A binder for the Clp R domain of the Pseudomonas aeruginosa AAA+ ATPase ClpV1 faced a mixed chemical problem. The site was a largely helical surface where aromatic and aliphatic side chains lay beside charged ones, so covering the nonpolar groups also meant accommodating the charges.

The target sequence was: FGKLNSLAYKAIEAATVFCKLRGNPYVELVHWFHQILQLPDSDLHQIVRQSGIDPARLAKDLTEALDRLPRGSTSITDLSSHVEEAVERGWVYGSLMFGESQVRTGYLVIGILKTPSLRHALTGLSAEFAKLKVEALTERFD

The starting design, an 89-residue minibinder, was: STLKEKVREAISILLAGENEGKVIRRLDRANDSQVEEMAFLVSLMAMFIIRDNIGLAHKDPRLIALIRTVKKVLAMTNFPDLKAFFDKL

Computed backbone of the complex, before any changes:
């Protein structure tokens, strides 16, 4: 994860602490997105605003998704395969499409949306994420 | 046929309809080291797409063309793990 920009990296660190405090066994996309959305300067925060996503509905959906996660693990907290794959997909896409060596949170969104299993996982957190379109997001980072 | 030409072909297949013109313009201005970096990235992204759609890899004309073109790119590079993946297709 040395490829993440400062905001994305701080959010994954915060998501790890959050996951541990909740007693969840793995850091999931929901932990990470919950923390990224607290960063008003993040690409994700701006994308939510610009895509017509209802922020109150999104916040409620994420809270409900967090509440559904299993609890009782305190021994080993690790990143879920979804989080690891999202970083990898976002890095490759951002590097090829935009020539950037560091992964911005917007690149993570695009990487997820282009990956069917990750897209399904994301829209499973909130139907508001179905309002995101890869084509519109790609234009934003030009 | 140069590596840049094969990479351009792969990008056109992989990123069709995704504002690929800007990527192609960056490739056209790239030095040899940057072309090799873009060859790696396009091949890796192609591997992701094929892996995600493995049941269609030999049925979908776009995926067939992508596999064929990326094999040509990899033949001009030294990326053994990627080459091994595409050789199994």

All structures and binding outcomes described here were predicted by computation, and none was measured.

At the start, binder helix 3 lay against the target from Glu88 to Leu96, while helix 2 met target Leu96, Met97, Lys114 and Asp142. Each trial mutated the best binder so far, called the reference, and was compared with it.

Trial 1 combined N19I and V42A. Asn19, in helix 2, only grazed target Asp142, and Val42, in helix 3, rested on target Leu96. The result was a better predicted binder and became the reference. Ile19 nestled against target Met97, Phe98 and Thr138, while Ala42 nearly lost touch with Leu96 and binder Glu18 lost its salt bridge to target Lys114. The new nonpolar packing plausibly outweighed these losses, although the mutations were not tested separately.

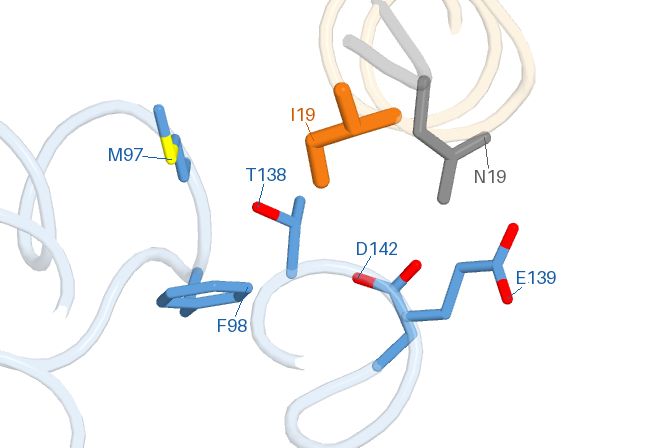
N19I is shown with target Met97, Phe98, Thr138, Glu139 and Asp142, with the old side chain gray, the new one orange and target residues blue. Dashes in these pictures mark polar contacts in a single prediction; the description keeps to bonds found in a majority of the models.

Trial 2 made A16K in a loop and I64V in helix 4, where neither original residue had a lasting contact with the target. Predicted binding was essentially unchanged, and the reference stayed. The replacements did not engage the target either, which probably explained their lack of effect.

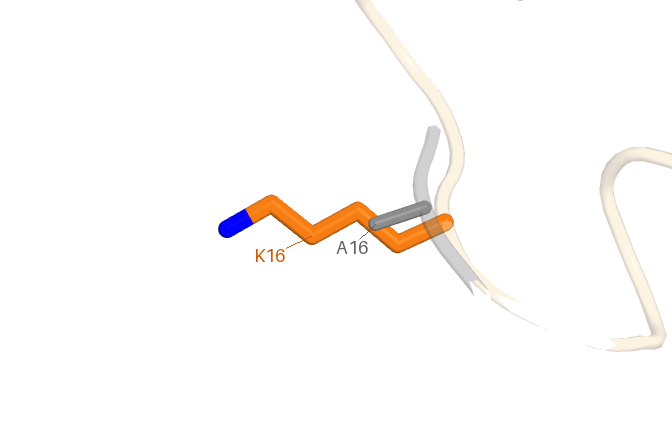
A16K is shown, with no target residue near enough to draw.

Trial 3 joined T2S and V7I, both away from the interface, to I19G, which removed the side chain lying on target Met97, Phe98 and Thr138. This slightly poorer predicted binder was set aside. Gly19 merely brushed Thr138, and nearby salt bridges rearranged. Lost packing was a likely cause, perhaps along with glycine's low helix propensity, but the other mutations could not be excluded.

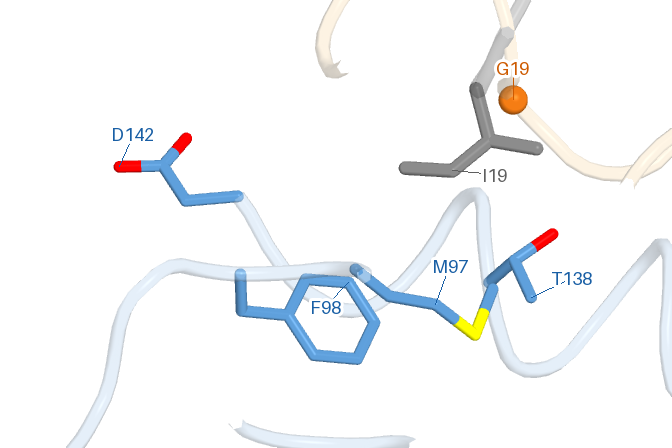
I19G is shown with target Met97, Phe98, Thr138 and Asp142.

Trial 4 paired L44K with I64V. Leu44, in helix 3, had leaned on target Val92. A better predicted binder emerged, and both mutations were carried forward. Lys44 kept the Val92 contact and added a salt bridge to target Glu88, while binder Phe40 gained contact with target Trp91. Since Val64 remained off the interface and had appeared neutral in trial 2, L44K was the likelier contributor. Lysine seemed suited to this boundary, offering methylene groups to the valine and a positive tip to the glutamate.

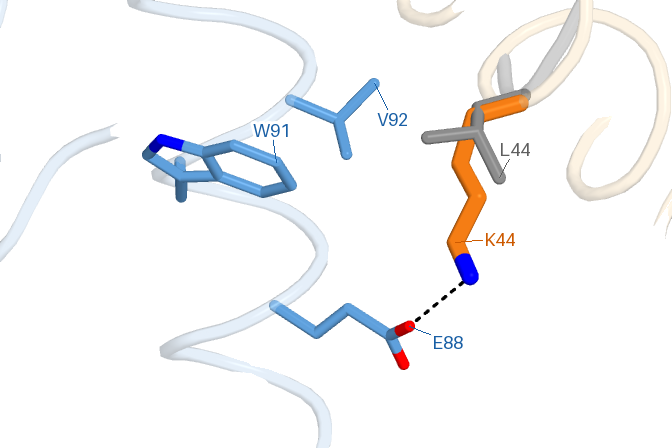
L44K is shown with target Glu88, Trp91 and Val92.

Trial 5 introduced T2S and F48Y. Thr2 lay outside the interface, whereas Phe48, in helix 3, covered target Glu88, Arg89, Val92 and Tyr93. The variant was neither a better nor a poorer predicted binder and was not kept. Tyr48 preserved the packing and hydrogen-bonded to Glu88, and binder Arg51 formed a salt bridge with target Glu85. The added polar contacts may only have repaid the cost of displacing water.

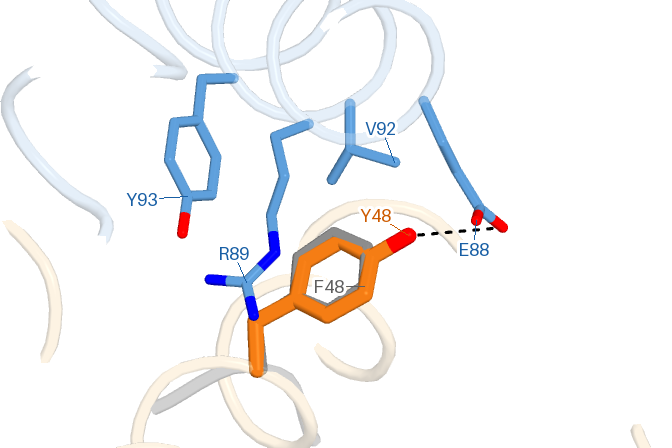
F48Y is shown with target Glu88, Arg89, Val92 and Tyr93.

Trial 6 tested S1M at the amino terminus, K6R in helix 1 and M76Q in helix 4, all at positions without persistent target contact. It gave a comparable predicted binder, so the reference held. The new residues stayed clear of the target. Elsewhere, binder Arg51 paired with target Glu85 and binder Ile19 slipped off target Thr138, with no evident net effect.

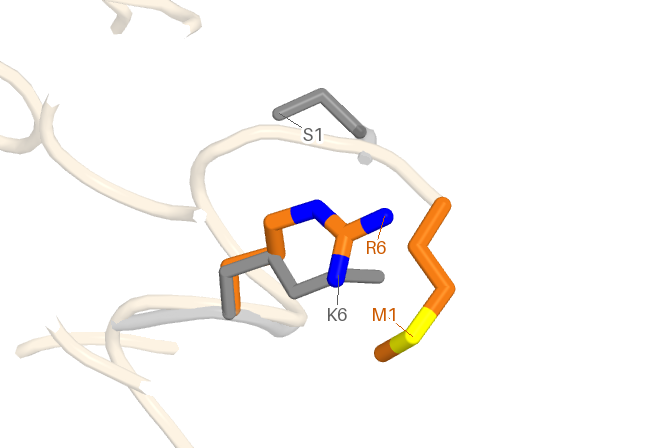
S1M and K6R are shown with the old binder overlaid on the new pose and no target residue in range.

Trial 7 repeated S1M and K6R, at the same noncontacting positions, without M76Q. Again predicted binding was about level and nothing was retained. The same contact shifts appeared, suggesting that M76Q had made little difference.

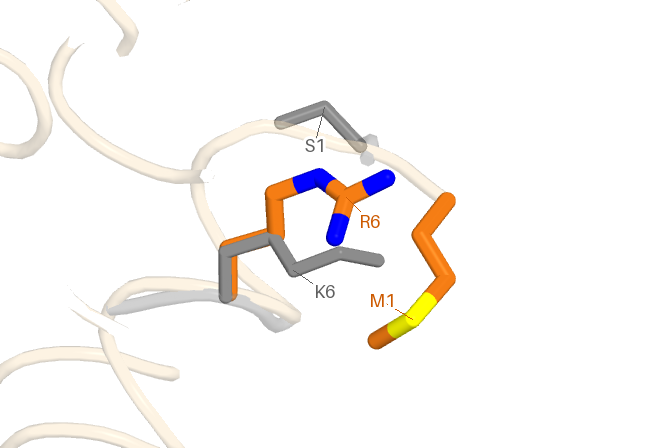
S1M and K6R are shown, the old binder superimposed on the new pose, with no target residue close enough to draw.

Trial 8 combined A16K with A65E in helix 4, replacing alanines that had no regular partner on the target. The reference remained, as the variant was an equivalent predicted binder. Neither new charge found a target partner, and binder Arg51 and Ile19 shifted as in trial 6, so those shifts were probably not specific to any mutation.

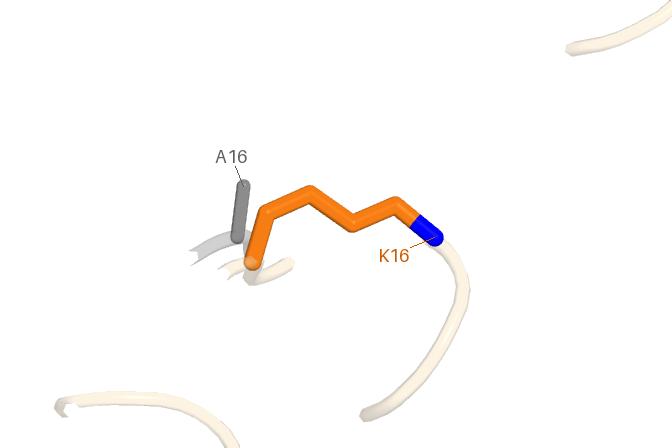
A16K is shown without target residues, none being nearby.

Trial 9 made I19Q and F40Y. Ile19 had contacted target Met97, Phe98 and Thr138, and Phe40, in helix 3, had touched target Trp91. Predicted binding hardly moved, and the mutations were dropped. Tyr40 stayed on Trp91. Gln19 lost Phe98 but still lay against Met97 and Thr138 and hydrogen-bonded to the Met97 backbone, while binder Lys22 parted from target Asp142. Reaching this patch, as asparagine and glycine had scarcely done, may have mattered more than being strictly nonpolar.

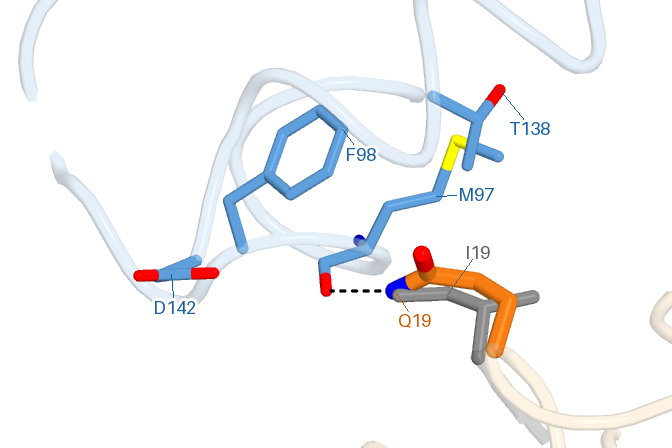
I19Q is shown with target Met97, Phe98, Thr138 and Asp142.

Trial 10 placed V23S and R26K in helix 2. Val23 had sat against target Leu96 and Met97, and Arg26 had hydrogen-bonded to the backbone of target Ser95 and Leu96. The pair produced a poorer predicted binder and was discarded. Ser23 traded packing for a hydrogen bond to the Leu96 backbone, Lys26 only skimmed target Gly99, and binder Leu41 lost contact with Leu96. Either the reduced nonpolar cover or the loss of arginine's hydrogen bonds could have been responsible.

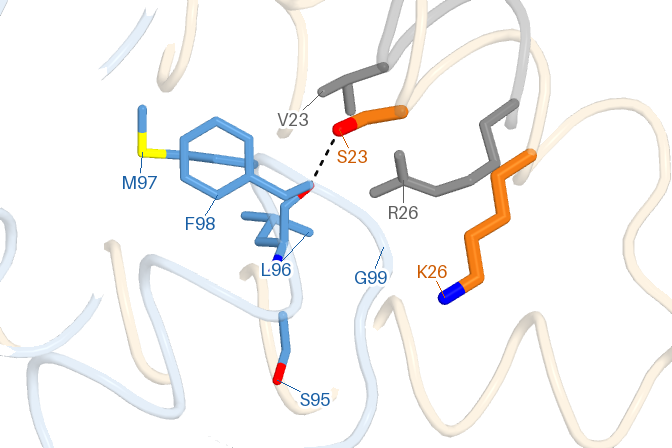
V23S and R26K are shown with target Ser95, Leu96, Met97, Phe98 and Gly99.

Trial 11 brought together A46G in helix 3 and A65E and M76Q in helix 4. None of the original residues consistently touched the target. The variant was a slightly better predicted binder and became the reference with all three mutations. No contacts were gained or lost, so the interface offered no explanation.

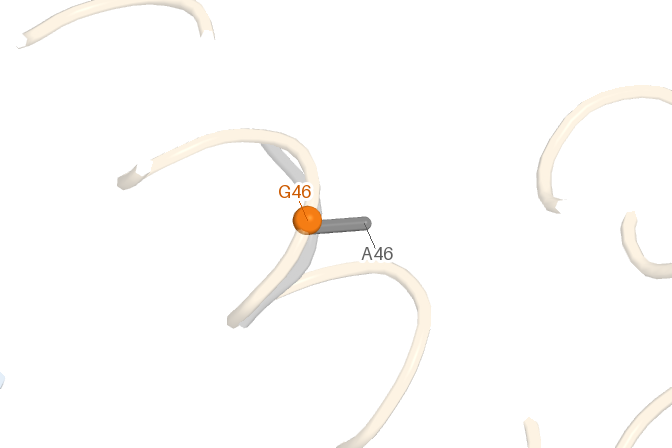
A46G is shown, with no target residue within drawing distance.

Trial 12 tested V23I, at the valine on target Leu96 and Met97, with F48R, at the ring spanning target Glu88, Arg89, Val92 and Tyr93. It yielded a far poorer predicted binder and was rejected. The binder could not be placed reliably, so no new contacts could be read. Arginine may have sacrificed aromatic packing while bringing positive charge near Arg89, though extra bulk at position 23 could also have hurt.

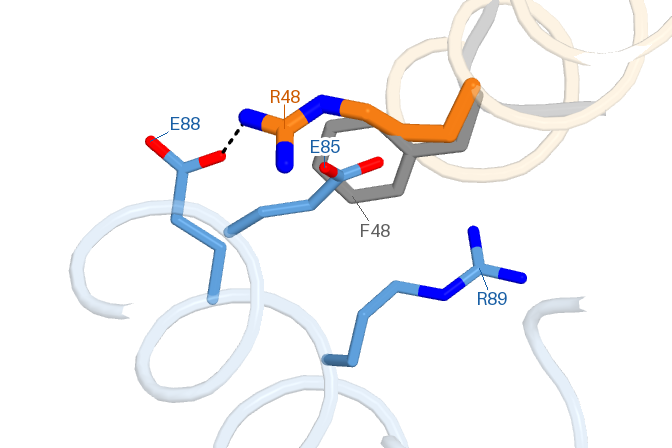
F48R is shown with target Glu85, Glu88 and Arg89, the old binder overlaid on the new pose.

Trial 13 combined R26K and F48Y. In this reference, Arg26 bonded to the backbone of target Leu96 and touched Gly99, while Phe48 covered its usual patch around target Val92. The outcome was a poorer predicted binder, leaving the reference in place. Tyr48 behaved as in trial 5, but Lys26 made only glancing contact with target Ser95 and Gly99, and neighboring packing loosened. Because F48Y had been tolerated before, R26K was the probable cause. Arginine's longer reach and broad guanidinium group presumably suited the target backbone better.

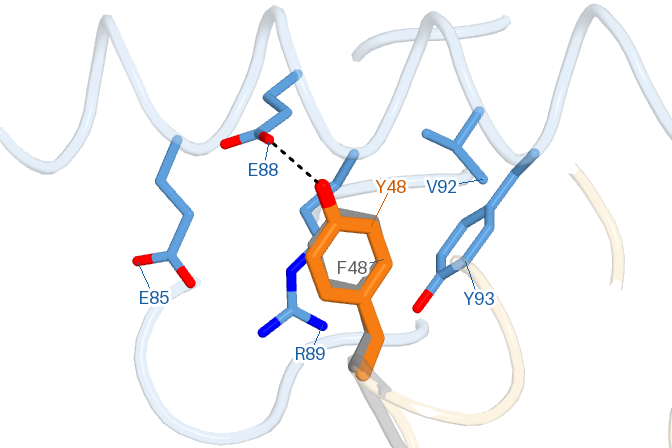
F48Y is shown with target Glu85, Glu88, Arg89, Val92 and Tyr93.

Trial 14 made V23M and F48E, altering the contacts with target Leu96 and Met97 and with the patch around Val92. This design was a far poorer predicted binder and was not kept. Its position on the target was uncertain. A carboxylate would be costly to bury and might repel target Glu88, but its effect could not be separated from that of the methionine.

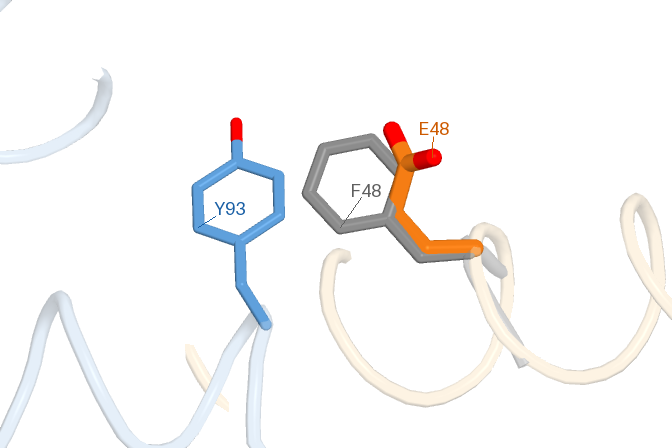
F48E is shown with target Tyr93, the old binder superimposed on the new pose.

Trial 15 replaced the same two packing residues through V23Y and F48N. The reference stood, for this too was a much poorer predicted binder, with no dependable binding geometry. Asparagine was probably too small and polar to replace the ring, and tyrosine may have crowded position 23.

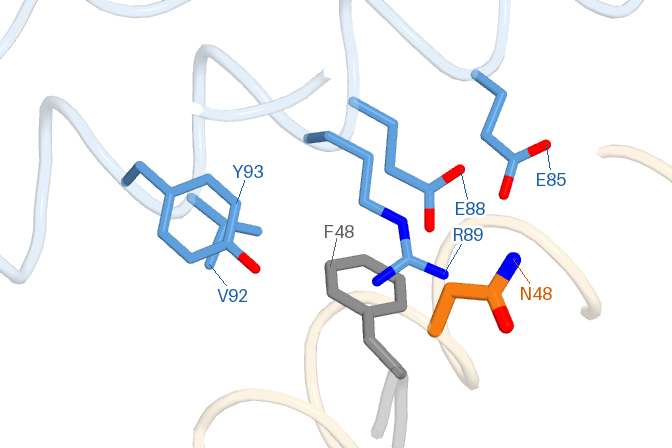
F48N is shown with target Glu85, Glu88, Arg89, Val92 and Tyr93.

Trial 16 combined I19F, M38V and F48E. Ile19 had lain on target Met97, Phe98 and Thr138, Met38 in helix 3 had just reached Leu96, and Phe48 had covered the Val92 patch. A far poorer predicted binder resulted and was rejected, its contacts again unresolved. Val23 was intact this time, which pointed to loss of the aromatic ring at position 48 as the shared cause of the large declines, although no trial isolated it.

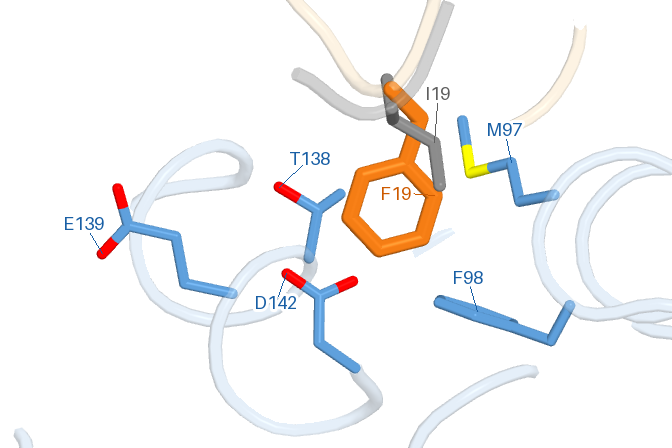
I19F is shown with target Met97, Phe98, Thr138, Glu139 and Asp142.

The best design overall came from trial 11 and carried N19I, V42A, L44K, A46G, I64V, A65E and M76Q. It was a far better predicted binder than the start, with a confidently modelled interface.

Its sequence was: STLKEKVREAISILLAGEIEGKVIRRLDRANDSQVEEMAFLASKMGMFIIRDNIGLAHKDPRLVELIRTVKKVLAQTNFPDLKAFFDKL

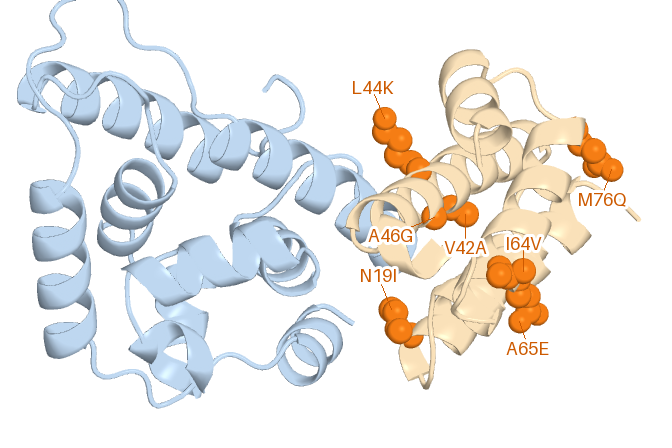
The final complex is shown with the target pale blue, the binder pale orange and side chains that differ from the start as orange spheres.

For this target, the predictions favored a nonpolar center bordered by complementary charges. On binder helix 3, that meant phenylalanine or tyrosine at position 48 and lysine at 44, spanning target Val92 and Glu88. Binder Phe40, Leu41 and Met45 completed the packing, and Lys22, Arg51 and Asp52 paired with target Asp142, Glu85 and Arg89, respectively, though of these only Phe40 was varied. On helix 2, the predictions favored isoleucine or glutamine at 19 to reach target Met97, valine at 23, and arginine at 26 to bond with the target backbone. They argued against glycine at 19, lysine at 26 and, above all, charged or small polar residues at 48. Replacing Val23 also looked risky, although it was only ever changed alongside another suspect mutation.